Nanobody Design Against Dihydroneopterin Aldolase

The surface this nanobody covers on dihydroneopterin aldolase from Fodinicurvata consists of helices and adjoining loops, rich in charged and polar side chains. All structures and binding outcomes here are computer predictions, and none has been measured.

Target sequence: MTEDTKRLQDSSESEPMAFNPEQSSYTRMFLQDVLLNLKVGIAEWERHPDKRQRVLVDVDCFMRQERHEGTSINDVLDYNRLYEYLMTWQERPHTDLLETLAEELADVCFQDSRVEACRVRIRKPDIYWNAGAAGIEFHRRRESRNAQAE

Starting nanobody: QVQLVESGGGLVQAGGSLRLSCAASGNLSDVLSMGWYRQTPGSQRELVATITILSGRSAGNTNYVDSVKGRFTISGDNAKNTVYLQMSSLKPEDTAVYYCNLLLFPPGSSRLEKYWGQGTQVTVSS

The predicted pose of the binder on its target:
């Protein structure tokens, strides 16, 4: 995770390090610019019961390409699962932090055992008049089972 | 076929407590969340609480409607496919039929499905 991670992180735009690309082939499956209207945020005006704001979601799932029978990750079923899940966010009660939604999305990605890593980005494009967006982005690697006991 | 069975409702005095249980059975696979809704006569069914139940992780995120925050706690037991709603400091306005809700992807399907229990009555007397 060290040298290949540094090499990739030294590239432009802070691209997340999902795998050691120089040691294995992988497939990136993704949804980009999914627009949702959500009840989110910690500001008083964001917490008004009827307030919704636009949010853009990007999600990438990374998995190894060298599966024996090929992989179902390349069929419509897998990214449609993520899309269907994201649609449920519009029905949720108010969520204070975008990170809460991002952590849940990562957990959904890892329901597919073939996914080794994911990248999640959630943006509020309307929060500031003179900025394109504000938001969060992180990447997660599938955690070892010995990393957390309970 | 997925089935949800609620239990634990009843009559309680204001300020009291109840614990609801919802057991899921049937062809369960990629469960996204379970939750509780409630309904009074003449009103729409409203969300009370949800918990994200994801395989491979024991901790789920919980969400509550503002009117129950600090009084109700949702929790899950993945080994029993069961979700609980611990209700404390009950008020007469909490009187309703409480329904369990389950969201999942059936095996081999990318279509999200919702399932509902039959409901359990909670009555809070003043």
């Amino acid at each position: 995770m060290t040298e290949d991670t540094k090499r990739l992180q030294d590239s432009s735009e802070s691209e997340p390090m999902a795998f050691n690309p120089e040691q294995s082939s992988y497939t990136r499956m993704f949804l980009q610019d999914v627009l949702l209207n959500l009840k989110v945020g910690i500001a008083e005006w964001e917490r008004h019961p009827d307030k919704r704001q636009r949010v853009l979601v990007d999600v990438d799932c990374f998995m190894r390409q060298e599966r024996h029978e090929g992989t179902s990750i390349n069929d419509v079923l897998d990214y449609n699962r993520l899309y269907e899940y994201l649609m449920t966010w519009q029905e949720r009660p108010h969520t204070d932090l975008l990170e809460t939604l991002a952590e849940e999305l990562a957990d959904v990605c890892f329901q597919d055992s073939r996914v080794e890593a994911c990248r999640v980005r959630i943006r509020k494009p309307d929060i500031y008049w003179n900025a394109g967006a504000a938001g969060i982005e992180f990447h997660r690697r599938r955690e070892s089972r010995n990393a957390q006991a309970e | 076929q997925v089935q949800l069975v609620e239990s634990g409702g009843g009559l309680v005095q204001a300020g009291g407590s109840l614990r609801l249980s919802c057991a899921a059975s049937g062809n369960l696979s990629d469960v996204l969340s379970m939750g509780w809704y409630r309904q009074t006569p003449g009103s729409q069914r409203e969300l009370v609480a949800t918990i994200t139940i994801l395989s491979g992780r024991s901790a789920g995120n919980t969400n509550y409607v503002d009117s129950v925050k600090g009084r109700f706690t949702i929790s899950g037991d993945n080994a029993k496919n069961t979700v609980y709603l611990q209700m404390s400091s009950l008020k007469p306005e909490d009187t309703a039929v409480y329904y369990c809700n389950l969201l999942l992807f059936p095996p081999g399907s990318s279509r999200l499905e919702k399932y509902w229990g039959q409901g359990t009555q909670v009555t809070v007397s003043s």

Residues are numbered sequentially along each chain, with no antibody numbering scheme. Every substitution is in the binder, and each trial starts from the working design, the best so far. Initially, the binder's CDR1 lies against target R81, Y85 and Q111, CDR2 against E104 and D107, CDR3 along the stretch from L77 to T88, and the framework against P93.

Trial 1. The binder with L54I in CDR2 is predicted to be a stronger hit than the starting design. Leucine rests against target D107, whereas isoleucine also reaches E104 and Q111. Branching closer to the backbone may fit it better against the carbon portions of these polar side chains. Binder K69 also loses a potentially repulsive approach to target R47. L54I is carried forward.

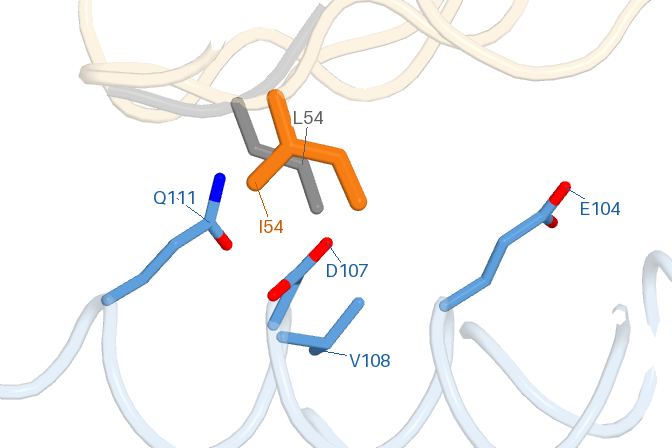
L54I near target E104, D107, V108 and Q111, with the old side chain gray, the new one orange and target residues blue. These views use one predicted model apiece and draw its polar contacts as dashes; the text follows the consensus of the predictions, so the two can differ.

Trial 2. After R111K in CDR3, the binder is expected to match the working design in affinity. Neither side chain makes a lasting contact with the target, and the positive charge is conserved, so little changes at the interface. Arginine stays.

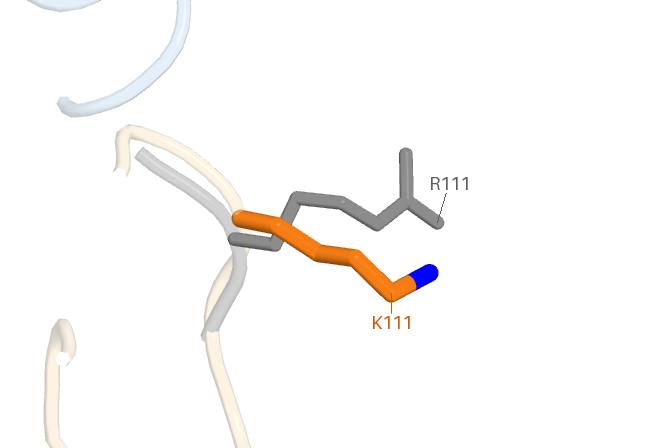
R111K, with no target residue near enough to be drawn.

Trial 3. Where S55T in CDR2 and L104M and L112I in CDR3 are made together, predicted affinity climbs. Binder position 55 gives up a faint contact with target Q111, and position 104 has no stable partner before or after. I112 keeps the leucine's packing on target E84 and adds Y85, whose ring suits a nonpolar neighbor. This is a plausible source of the gain, although the trial cannot separate the three substitutions. All enter the working design.

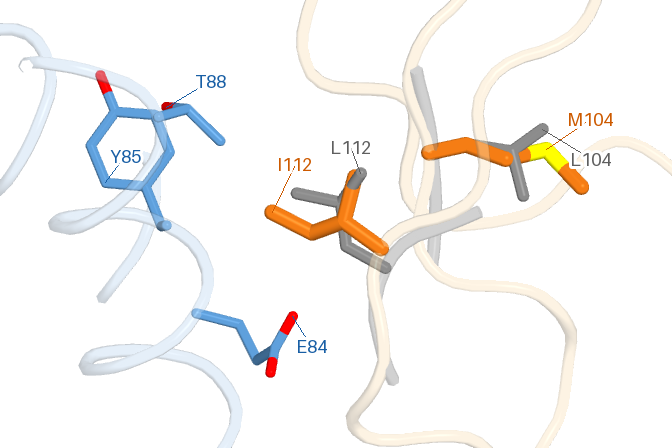
L112I and L104M, shown with target E84, Y85 and T88.

Trial 4. The V31I variant, changed in CDR1, should bind about as well as the working design, according to the model. Both residues hydrogen-bond to target Q111 through the backbone, an interaction that needs no particular side chain. The extra carbon finds no new partner, and valine is retained.

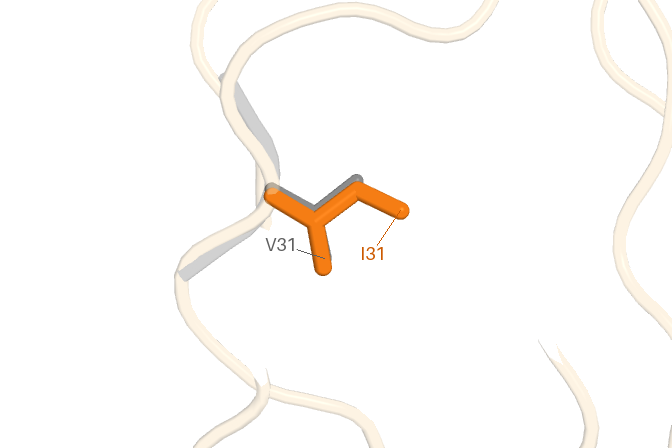
V31I, with no target residue close enough to appear.

Trial 5. Versus the working design, V31I combined with L103A and I112L in CDR3 is predicted to bind worse. Binder residue 31 loses its hydrogen bond to target Q111, while position 103 is now out of steady contact as either leucine or alanine. L112 loses target Y85 and only grazes E84 and T88. Binder F105 gains packing on target E84, but D30, N61 and S110 each lose a packing contact. The loosening is widespread and cannot be assigned to one substitution. The variant is discarded.

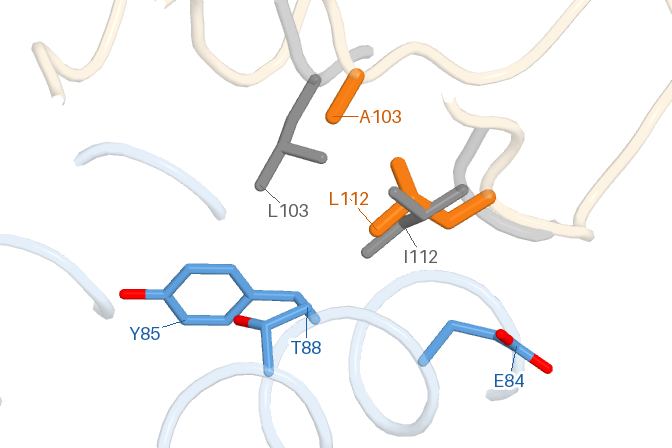
I112L and L103A, shown with target E84, Y85 and T88.

Trial 6. For R111K, tried on the current working design, the predicted binding outlook is neutral. Arginine brushes target E84, and lysine forms a salt bridge with it. An exposed ion pair may repay little more than the cost of displacing water, which would explain the lack of benefit. The working design is unchanged.

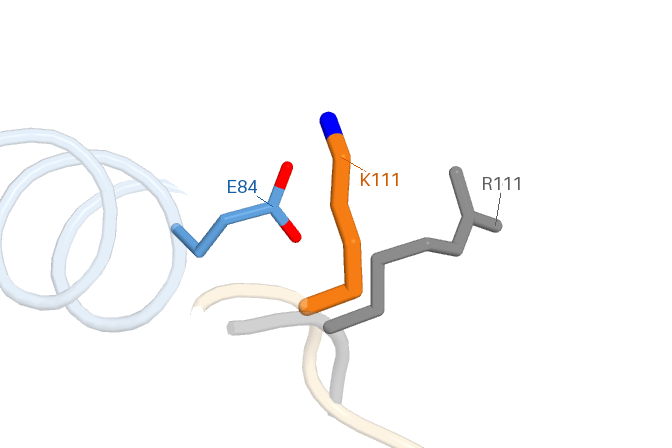
R111K beside target E84.

Trial 7. The binder with R57S in CDR2 and G108Y, R111V and I112L in CDR3 is a weaker predicted hit. S57 packs against and hydrogen-bonds to target D107, which arginine only skimmed, and binder F105 picks up target E84. Y108 finds no partner, V111 loses a marginal contact with E84, and L112 keeps E84 but loses Y85. That last loss echoes trial 5 and suggests that isoleucine fits better here, though neither trial isolates it. Nothing is kept.

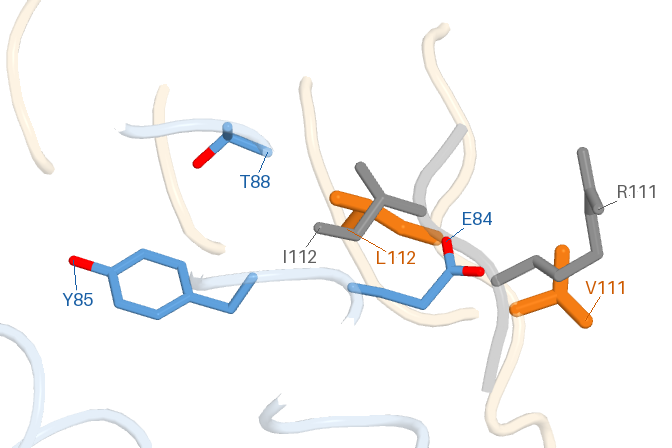
I112L and R111V near target E84, Y85 and T88.

Trial 8. After T52R and I54R in CDR2 and R111Y in CDR3, the model predicts a large loss in affinity. Binder T52 and I54 had packed against target E104 and D107, while R111 was only peripheral. The variant has no reliable pose, so its contacts cannot be read. Arginines might seem to suit those acidic residues, but their length may crowd a site that fits compact side chains. The substitutions are dropped.

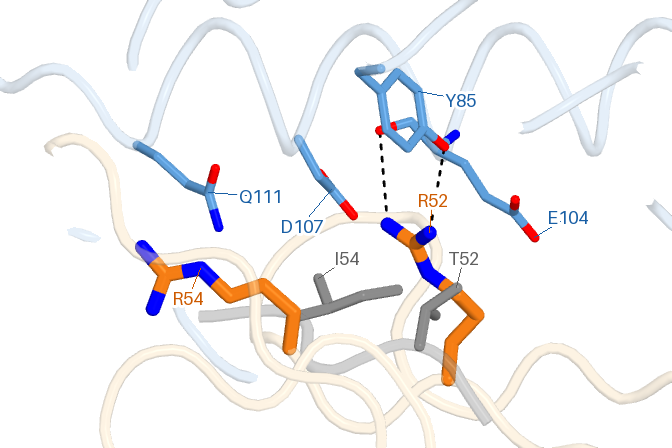
T52R and I54R, shown with target Y85, E104, D107 and Q111.

Trial 9. Where I54H in CDR2 joins S110D, I112R and K114Y in CDR3, predicted affinity falls steeply. The model cannot place this binder with confidence. In the working design, I54 packs on target D107, S110 on R81 and I112 on E84 and Y85, while K114 pairs with E91. Making two nonpolar contact residues polar and removing a salt bridge could each do harm. The working design stands.

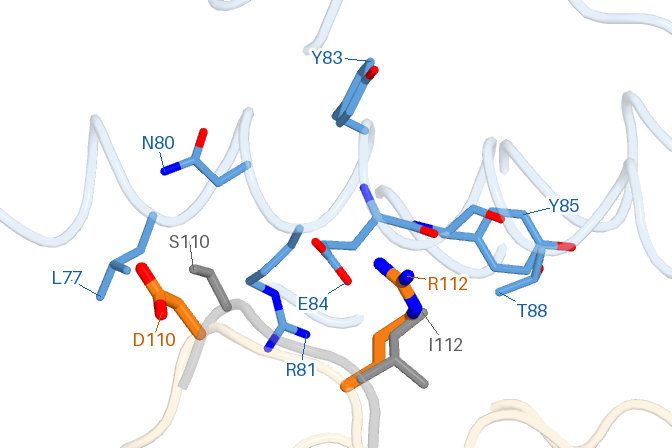
I112R and S110D laid onto the working design's pose, near target N80, R81, E84 and Y85.

Trial 10. The variant carrying I54L, G108F, R111K and I112V is expected to bind far less tightly. No dependable pose emerges. R111K was neutral alone, but I54L reverses the gain of trial 1, and the shorter V112 may struggle to span target E84 and Y85. F108 adds bulk where glycine had no contact and may have given CDR3 flexibility. The old contacts do not fully explain so large a loss, and the variant is set aside.

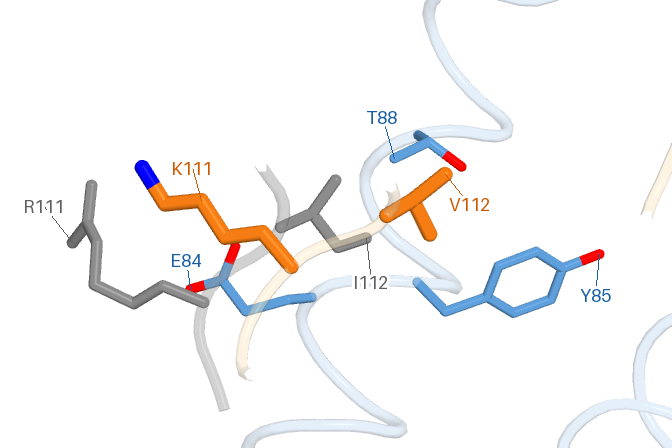
I112V and R111K near target E84, Y85 and T88.

Trial 11. Versus the working design, F105G alone in CDR3 is predicted to bind far worse. The phenylalanine packs against target R81, and an aromatic ring is a good partner for arginine's flat, charged end and carbon stem. Glycine removes the ring and loosens the backbone, and the model no longer settles on a pose. Here the loss belongs to a single position, so F105 stays.

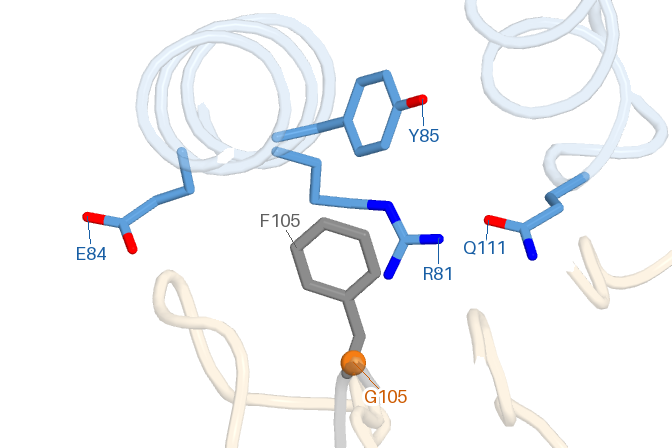
F105G laid onto the working design's pose, with target R81, E84, Y85 and Q111.

Trial 12. For V31I, T52G, F105I and S110G together, the predicted binding outlook is strongly negative. The binder adopts a different pose. Residue 31 leaves target Q111, residue 52 leaves E104, and residues 105 and 110 leave R81. Instead, I105 packs on target D33, while G52 grazes L35 and G110 grazes R121 and R123. Losing the ring and two small side chains probably leaves too little to hold the original site. None is adopted.

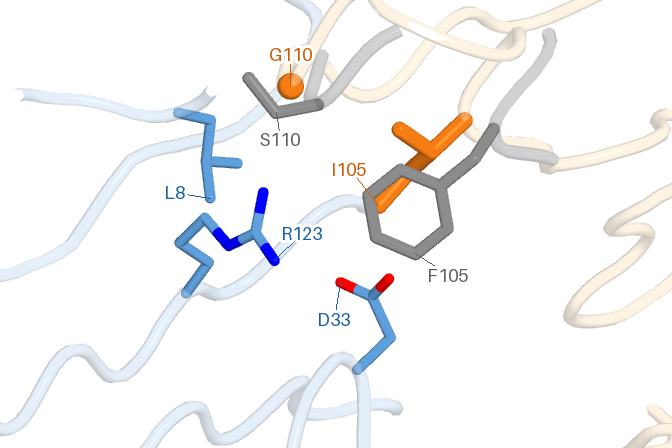
S110G and F105I near target L8, D33 and R123, with the working design laid onto the variant's pose.

Trial 13. The binder with V31Y in CDR1 and F105Q, S109E and I112K in CDR3 is a much weaker predicted hit. Its placement is too uncertain to give contacts. Binder V31 had bonded to target Q111, and S109 had lightly touched R81. Glutamate might complement that arginine, but the variant also gives up the ring against R81 and the isoleucine against E84 and Y85. Polar replacements apparently fail to compensate, and all four are discarded.

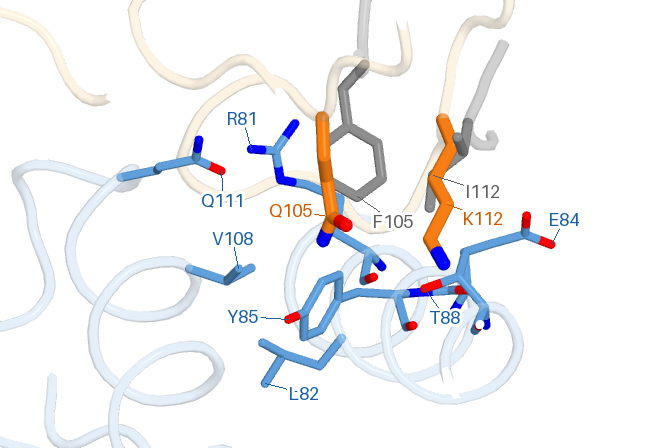
I112K and F105Q laid onto the working design's pose, near target R81, E84, Y85 and T88.

Trial 14. After V31I and S33I in CDR1 and L103A and R111K in CDR3, the binder shows a large predicted gain in affinity. I31 exchanges its backbone bond to target Q111 for packing on V108. I33 packs on target T88, where serine had no steady contact. Both isoleucines thus meet methyl-bearing side chains. A103 remains out of contact, and K111 only brushes target E84.

The rest of the interface adjusts. Binder T52 gains a hydrogen bond to target R92, T55 bonds through its backbone to Q111, and N63 bonds to the backbone of P93. Binder L32 and I112 release target Y85, so that contact is evidently dispensable, and S110 releases R81. S33I is the only substitution not tried before, but it may depend on the others, for example on room left by A103. All four are carried forward.

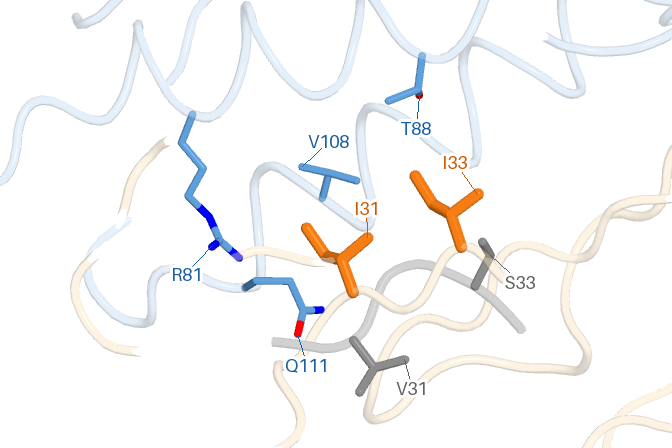
V31I and S33I near target R81, T88, V108 and Q111.

Trial 15. Where T55V and R57Y in CDR2 and I112F in CDR3 are made, predicted affinity drops sharply. No credible pose remains. Binder R57 had come to form a salt bridge with target D107, which tyrosine cannot reproduce. T55 and I112 had made backbone hydrogen bonds to target Q111 and E84, and a lost hydroxyl or a bulky ring could shift the loops that present them. The working design is retained.

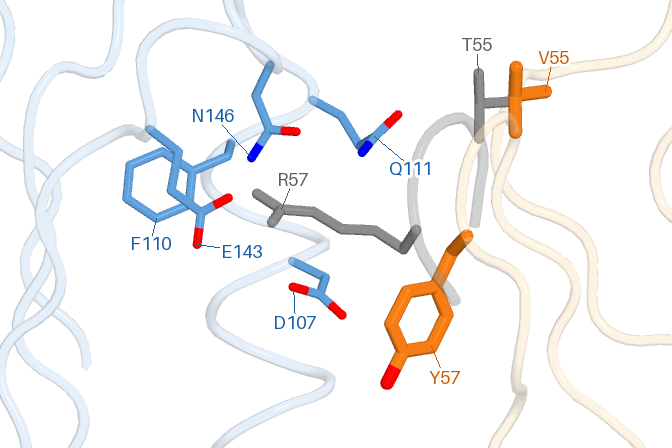
R57Y and T55V laid onto the working design's pose, near target D107, F110 and Q111.

Trial 16. The variant with D30S in CDR1 and S110R and I112K in CDR3 should, by prediction, bind much less tightly. S30 hydrogen-bonds to target Q111 but loses the salt bridge to R81. R110 trades packing on target N80 for a backbone bond, and K112 leaves E84 to pair with E91. Binder F105 gains target Y85 and T88. These new contacts do not make up the loss, perhaps because the binder sheds a negative charge and adds two positive ones near R81. The variant is discarded.

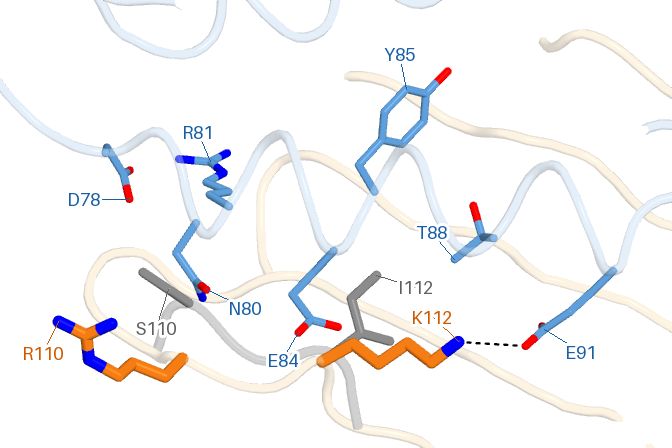
S110R and I112K near target N80, R81, E84 and E91.

The best design overall comes from trial 14 and is predicted to bind far better than the start, with a confidently modelled interface. It carries V31I, S33I, I54 in place of leucine, S55T, L103A, L104M, R111K and L112I.

Final nanobody: QVQLVESGGGLVQAGGSLRLSCAASGNLSDILIMGWYRQTPGSQRELVATITIITGRSAGNTNYVDSVKGRFTISGDNAKNTVYLQMSSLKPEDTAVYYCNLAMFPPGSSKIEKYWGQGTQVTVSS

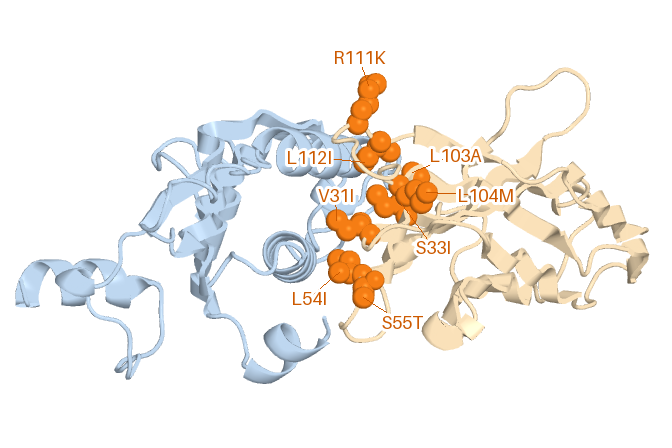
The whole final complex, with the target pale blue, the binder pale orange and side chains that differ from the start as orange spheres.

On this target, the predictions favor compact nonpolar side chains supported by a few well-placed charges. The clearest single-position evidence supports phenylalanine at binder position 105, against target R81, and isoleucine at 54, against D107 and Q111. Combined substitutions support isoleucines at 31, 33 and 112, meeting target V108, T88 and E84. Around them, binder D30, R57 and K114 pair with target R81, D107 and E91. Binder T52, T55, N61 and N63 supply hydrogen bonds to target R92, Q111, E104 and the P93 loop.

The predictions disfavor removing the ring at binder position 105. They also disfavor long charged or bulky side chains at 52, 54 and 112, and charges at 110, although these were tried only in combinations. Arginine and lysine serve about equally at 111, where an added salt bridge alone brings no predicted gain in binding.